Engineer: The target is a DUF1934 domain-containing protein from Eubacteriales, possibly just one domain of it: MSRDVTIFLRSSQRYPQQEPEEMELTVHGKLYFRCGCFFVSYEESAMTGMEGTRTTLKVEPGRVEIIRTGKNHSRLCFQEGLRHESPYRTPYGLLQLATVTHSLTSRMGQDGGALSIRYQVELDGQLASENHLQIEVRP

The starting binder is a nanobody: QVQLVESGGGLVQAGGSLRLSCAASGFTDDPLFAYWYRQAPGKEREWVAAIFLFEDRAEYADSVKGRFTISRDNAKNTVYLQMNSLKPEDTAVYYCYVLDDGTYWGQGTQVTVSA

Here is the predicted structure of the unmutated complex.
């Protein structure tokens, strides 16, 4: 079972010694429930620089994964207090990306919901950014 | 336990065709998202094609558009990659990848395209 949803995304990202950069966008996607988890899936566009990529949010109690497939392939896991490491491909080679989740709140049901993740990103062990991702999902 | 088994690889002349299969077992329902990736010797693994259950659509990398077709047979819980007009550049190990209740990779099947 799946249903069409509207997805409201707000992202705040701050690089060291700079003011926060914010982005808001609205996309259309799918919400579905499978194996005890809610999934929210949508196609990325040129607006995010990831055209040709599908983003899937896997939402569990206290844990969110952001999975990208297609032209960009990645998997990021978020859970309060979690440091999650993954390889990160760049034109200059492979880096070790780490996300450190400072806080995570989520509520997702058959009629949609919301999530908020505050986290930092490290590249090869150095702080690269501080991030706040907010997503609201409505039928 | 979830398993993905690829088959159908082999040696083929340039201009020829092959059909790869990815048999999925251990899933409660049909996989939501299925993909083919490939990795040539000395190169990074790259995306080839994707098929999405709920959107009934397929997507392809630019290098294979018009030559490759991804499809699925839900009765057999199997994903296919039909590869036509094969080129030596298509030589690679082809991997099935499934996103469902987790992420799963197959073991790969070798495709070799001779000039």
């Amino acid at each position: 079972m799946s249903r069409d949803v509207t997805i409201f995304l707000r992202s705040s990202q701050r690089y060291p010694q700079q003011e926060p950069e914010e982005m808001e966008l609205t996309v259309h996607g799918k919400l579905y429930f499978r194996c005890g988890c809610f999934f929210v899936s949508y196609e990325e566009s040129a607006m995010t620089g990831m055209e040709g990529t599908r983003t899937t949010l896997k939402v569990e109690p206290g844990r969110v994964e952001i999975i990208r497939t297609g032209k960009n392939h990645s998997r990021l896991c978020f859970q309060e207090g979690l440091r999650h490491e993954s390889p990160y491909r760049t034109p200059y080679g492979l880096l070790q990306l780490a996300t450190v989740t400072h806080s995570l709140t989520s509520r997702m049901g058959q009629d949609g919901g919301a999530l908020s993740i505050r986290y930092q990103v490290e590249l090869d062990g150095q702080l690269a950014s501080e991030n706040h991702l907010q997503i609201e999902v409505r039928p | 336990q979830v398993q993905l088994v690829e088959s159908g690889g082999g040696l083929v002349q340039a201009g020829g065709s092959l059909r790869l299969s990815c048999a999925a077992s251990g899933f409660t329902d049909d996989p939501l998202f299925a993909y083919w990736y490939r990795q040539a010797p000395g190169k990074e693994r790259e995306w080839v094609a994707a098929i999405f259950l709920f959107e009934d659509r397929a997507e392809y990398a630019d290098s294979v558009k018009g030559r490759f077709t991804i499809s699925r047979d839900n009765a057999k819980n199997t994903v296919y990659l039909q590869m036509n007009s094969l080129k030596p550049e298509d030589t690679a190990v082809y991997y099935c990848y499934v996103l469902d209740d987790g992420t799963y990779w197959g073991q790969g099947t070798q495709v070799t395209v001779s000039a």

Numbering runs sequentially along each chain, with no antibody scheme. Where is the site?

Analyst: It lies mostly on the target's strands, where Y32, I67, T69 and H73 sit among charged residues such as R34, E43 and R54. All three binder CDRs and part of the framework touch it. Every structure and outcome here is a model's prediction, with no assay behind it.

Engineer: The first trial is T103E, in CDR3, where the threonine has no steady contact.

Analyst: It ranks far higher and becomes the parent, the best design so far. E103 packs against target I67 and hydrogen-bonds to H73, although binder F52 loosens from target R54. The longer, acidic side chain probably reaches partners that threonine cannot.

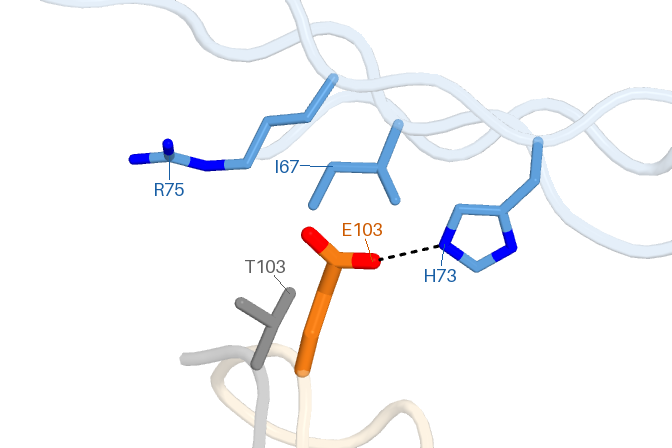
T103E beside target I67, H73 and R75, with the old side chain gray, the new one orange and target residues blue. Here and below, any dashes link polar atoms that lie close in one sampled model; a bond that most other predictions lack is treated as absent in the text.

Engineer: What about L32I in CDR1? The leucine rests against target Y32 and R34.

Analyst: The ranking holds about level, so the parent stays. Isoleucine keeps the same partners, and binder D29 adds a backbone hydrogen bond to target R34. Either hydrophobic shape seems to fit.

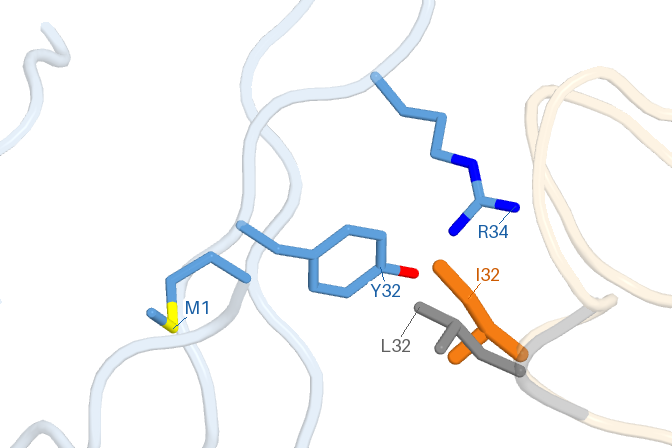
L32I with target M1, Y32 and R34.

Engineer: E103W replaces the glutamate touching target I67 and H73.

Analyst: That ranks far lower, and the model cannot place the binder reliably. With no contacts to read, I can only suspect that a bulky, uncharged ring is a poor substitute for the carboxylate.

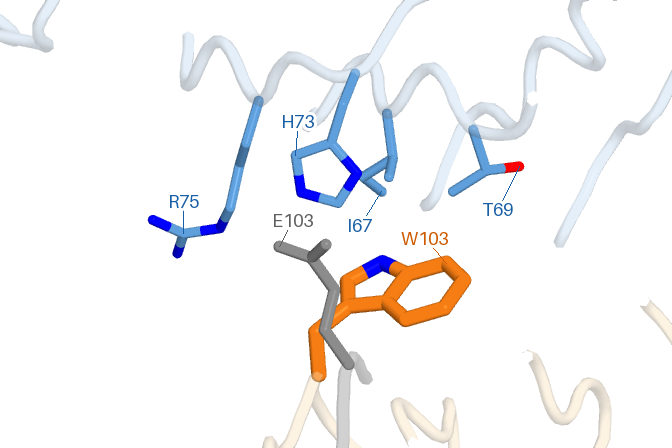
E103W with target I67, T69, H73 and R75.

Engineer: And Y35N in CDR1? The tyrosine hydrogen-bonds to target T69 and lies against T69 and G70.

Analyst: The design drops far lower, with no dependable pose. Asparagine can form hydrogen bonds, but is probably too short to reproduce tyrosine's.

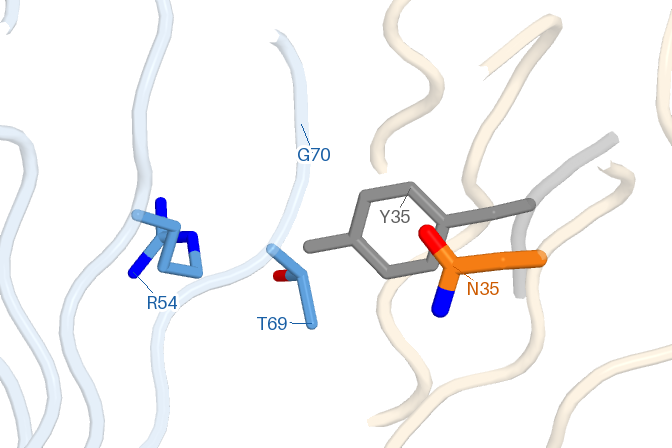
Y35N with target R54, T69 and G70.

Engineer: Y35W puts a larger ring at that same spot against target T69 and G70.

Analyst: It also ranks far lower, its placement uncertain. Tryptophan's shape and hydrogen-bond geometry differ from tyrosine's, so aromatic character alone appears insufficient.

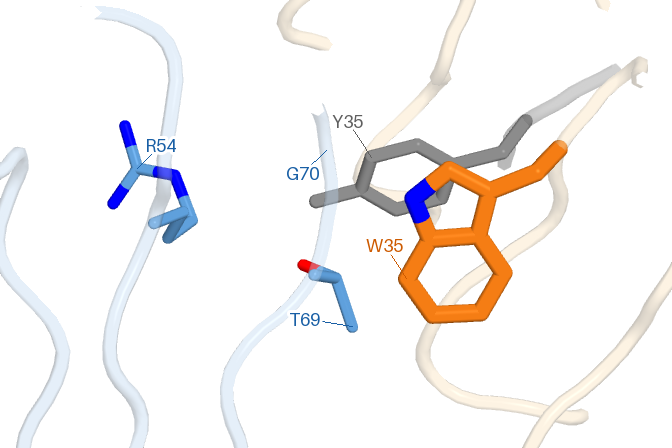
Y35W with target R54, T69 and G70.

Engineer: Next is F52Y+R57Y in CDR2. F52 only grazes target E43 and R54, while R57 forms a salt bridge with E43, close to the like-charged R54.

Analyst: The pair ranks far lower and yields no trustworthy pose. Losing the salt bridge is a plausible cause, but this trial cannot separate the swaps.

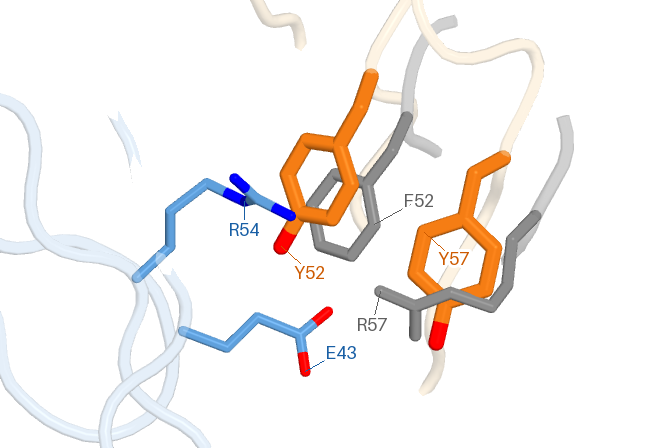
F52Y+R57Y with target E43 and R54.

Engineer: How does E103Y fare, in place of the glutamate at target I67 and H73?

Analyst: Far lower, with no convincing placement. A neutral hydroxyl on a ring apparently cannot stand in for the acid.

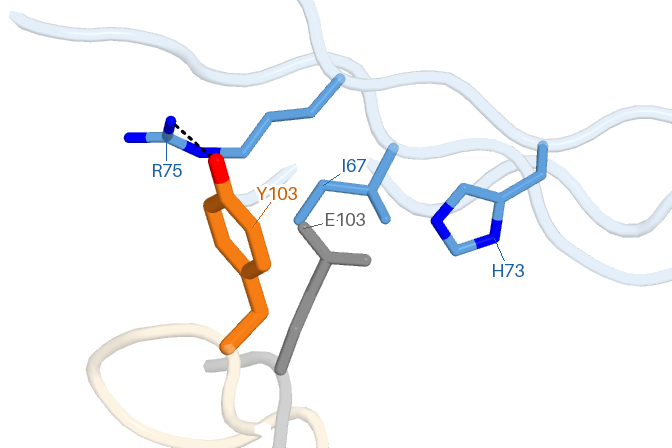
E103Y with target I67, H73 and R75.

Engineer: F33W+F54I changes CDR1 and CDR2. F33 sits against target Y32, S41 and R54, and F54 against target S2, K30 and Y32.

Analyst: This ranks lower. W33 adds target T56, while I54 loses K30. Binder F52 and E55 gain packing on target R54 and K30 respectively, but binder L99 leaves T56 and E103 leaves I67. The larger ring may displace CDR3, though either swap could be responsible.

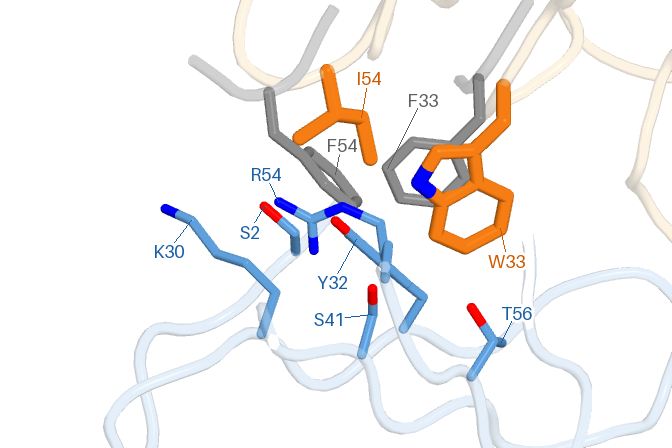
F33W+F54I with target S2, K30, Y32, S41, R54 and T56.

Engineer: D29E lengthens a CDR1 acid that has a salt bridge with target R34.

Analyst: It ranks higher and is carried forward. E29 keeps the bridge and also packs against R34. The extra methylene probably lets it lie along the arginine while still pairing charges.

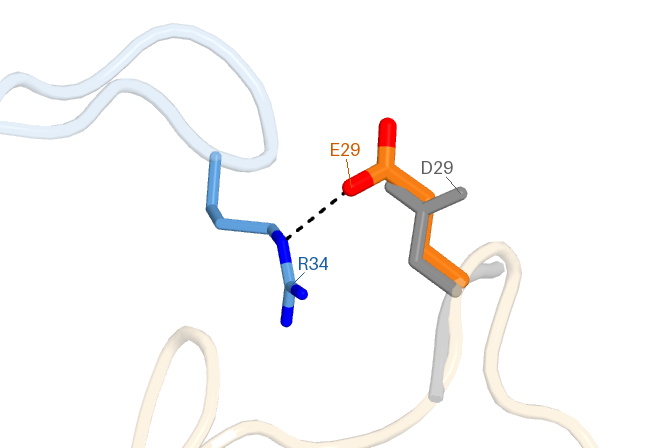
D29E with target R34.

Engineer: R57Q takes out the arginine that pairs with target E43 and sits near target R54.

Analyst: The result is far lower. Q57 has no stable contact, and binder F54 slips off target K30. The salt bridge seems to outweigh any repulsion from R54, which also fits the earlier double swap.

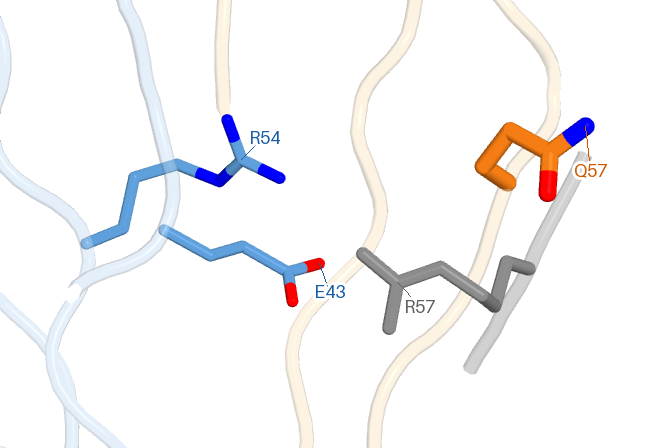
R57Q with target E43 and R54.

Engineer: What of E55D in CDR2? The glutamate bridges to target R54, near the like-charged E43.

Analyst: It comes out lower. D55 makes no lasting contact. The charge is unchanged, so the likely problem is a reach too short for R54.

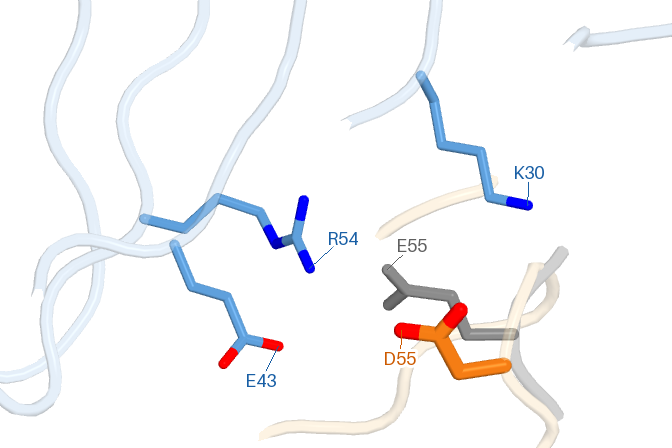
E55D with target K30, E43 and R54.

Engineer: Y97E swaps a CDR3 ring that lies against target T69 and H73.

Analyst: That ranks far lower, and the pose is unreliable. Glutamate probably cannot replace the broad packing surface, and may put a charge where water is scarce.

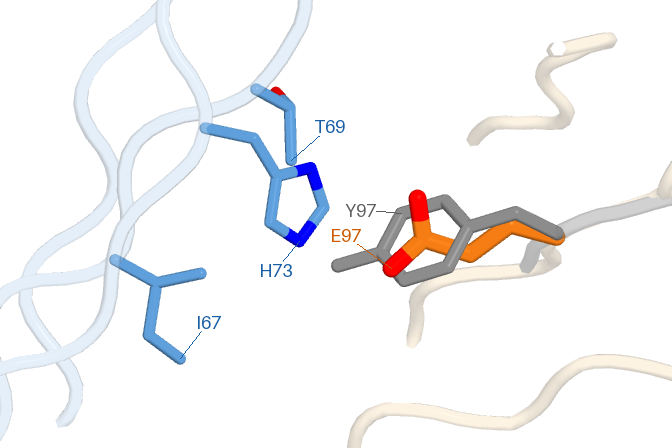
Y97E laid onto the parent's pose, with target I67, T69 and H73.

Engineer: G102D adds a side chain in CDR3, where the glycine has no regular contact.

Analyst: The design ranks higher and takes over as parent. D102 forms a salt bridge with target R75, and binder E103 gains one too. Neighboring acids plausibly suit that positive charge.

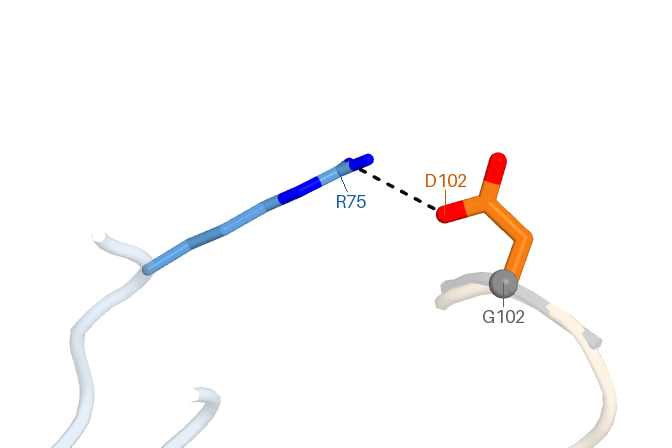
G102D with target R75.

Engineer: Y35F removes just the hydroxyl from the tyrosine that hydrogen-bonds to target T69 and covers T69 and G70.

Analyst: It falls far lower. F35 still touches T69, but the hydrogen bond and the G70 contact are gone. Together with asparagine and tryptophan, this suggests the position needs both the ring and its hydroxyl.

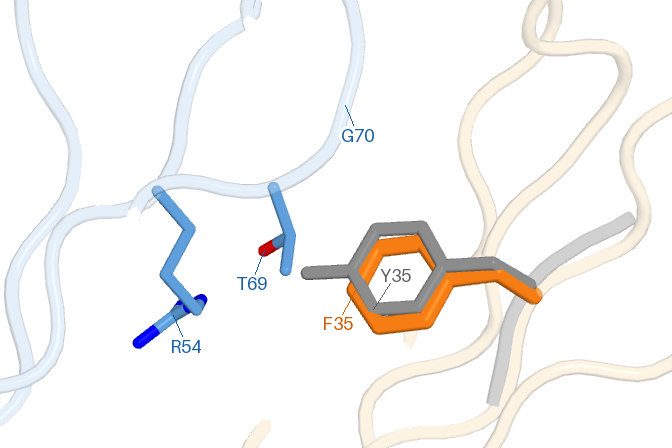
Y35F with target R54, T69 and G70.

Engineer: E103Q turns the acid now paired with target R75 into an amide.

Analyst: That ranks far lower, without a credible pose. Glutamine is nearly the same size, so charge looks like the key, consistent with the results for threonine, tryptophan and tyrosine.

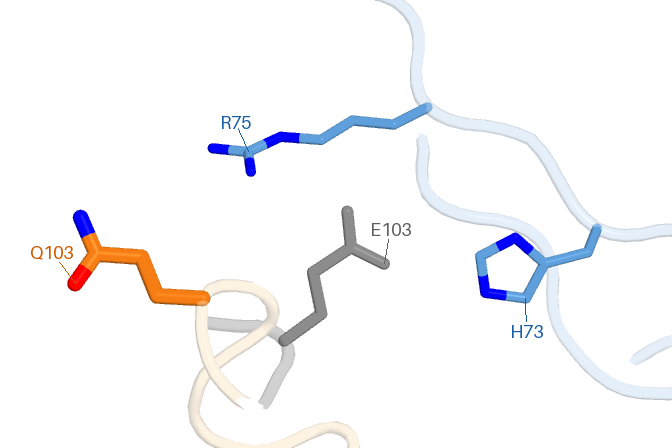
E103Q laid onto the parent's pose, with target H73 and R75.

Engineer: Consider F33Y+D100S. F33 packs against target Y32, S41 and R54, and D100 in CDR3 has a salt bridge with target R34.

Analyst: Together they rank higher, and both join the parent. Y33 hydrogen-bonds to target S41 and T56 and stays against R54, while S100 merely brushes F39. Binder L32, F52 and F54 pick up target F39, R54 and R34 respectively; F54 loses S2 and K30, and binder L99 loses I67. The new hydrogen bonds may outweigh the lost bridge, but neither swap is tested alone.

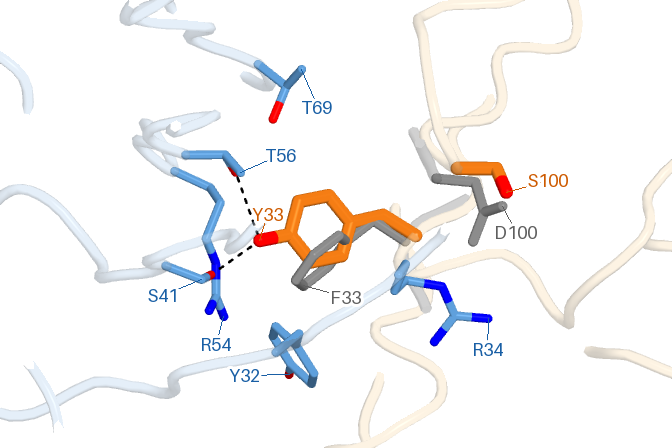
F33Y+D100S with target Y32, R34, S41, R54, T56 and T69.

Engineer: Y33W replaces that tyrosine, with its bonds to target S41 and T56 and its packing on R54.

Analyst: It ranks far lower. W33 touches target Y32, S41, R54 and T56 but loses both hydrogen bonds, and binder E103 comes off target I67, as in the earlier tryptophan variant here. A well-placed hydroxyl appears to matter more than extra surface.

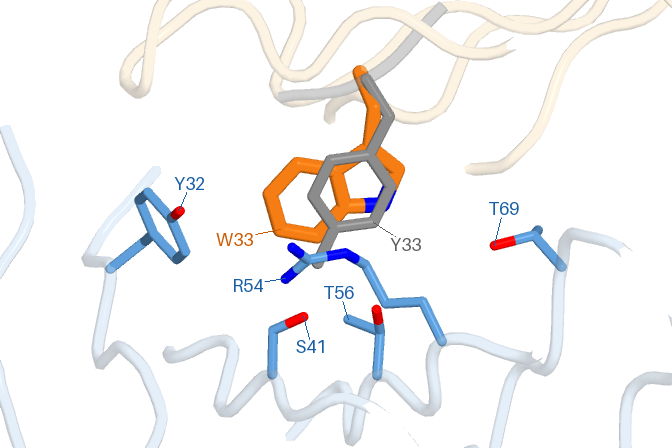
Y33W with target Y32, S41, R54, T56 and T69.

Engineer: Which design is best overall?

Analyst: The one with D29E+F33Y+D100S+G102D+T103E. It ranks far higher than the start, and its interface is predicted with confidence: QVQLVESGGGLVQAGGSLRLSCAASGFTEDPLYAYWYRQAPGKEREWVAAIFLFEDRAEYADSVKGRFTISRDNAKNTVYLQMNSLKPEDTAVYYCYVLSDDEYWGQGTQVTVSA

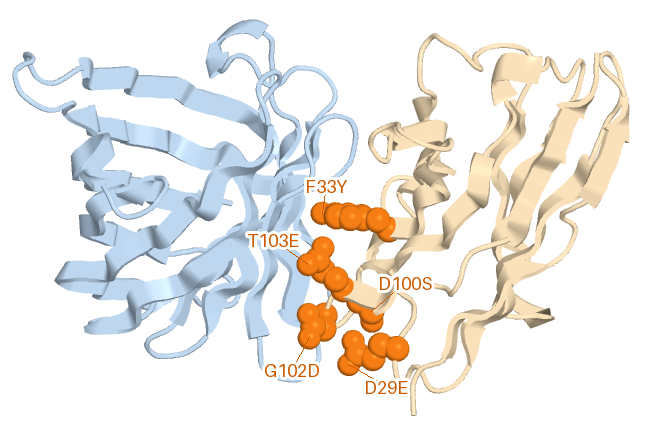
The final complex, target pale blue and binder pale orange, with side chains that differ from the start as orange spheres.

Engineer: What does this target want from a binder?

Analyst: The predictions favor tyrosines at binder 33 and 35, the first hydrogen-bonding to target S41 and T56, the second to T69, plus the ring of binder Y97 against target T69 and H73. Binder 32 accepts leucine or isoleucine. Binder Y37, W47 and W105 add framework contacts, but are untested.

They also favor long, matched charges: binder E29 for target R34, E55 for R54, and R57 for E43. CDR3 does best with D102 and E103 near target R75. That explanation is tentative, since neither bridge to R75 persists in the final model, where E103 engages target I67 and H73 and D102 lies near the like-charged E65.

The predictions argue against tryptophan at binder 33, departing from tyrosine at 35, shortening the acid at 55, putting glutamate at 97, and removing the charge at 57 or 103.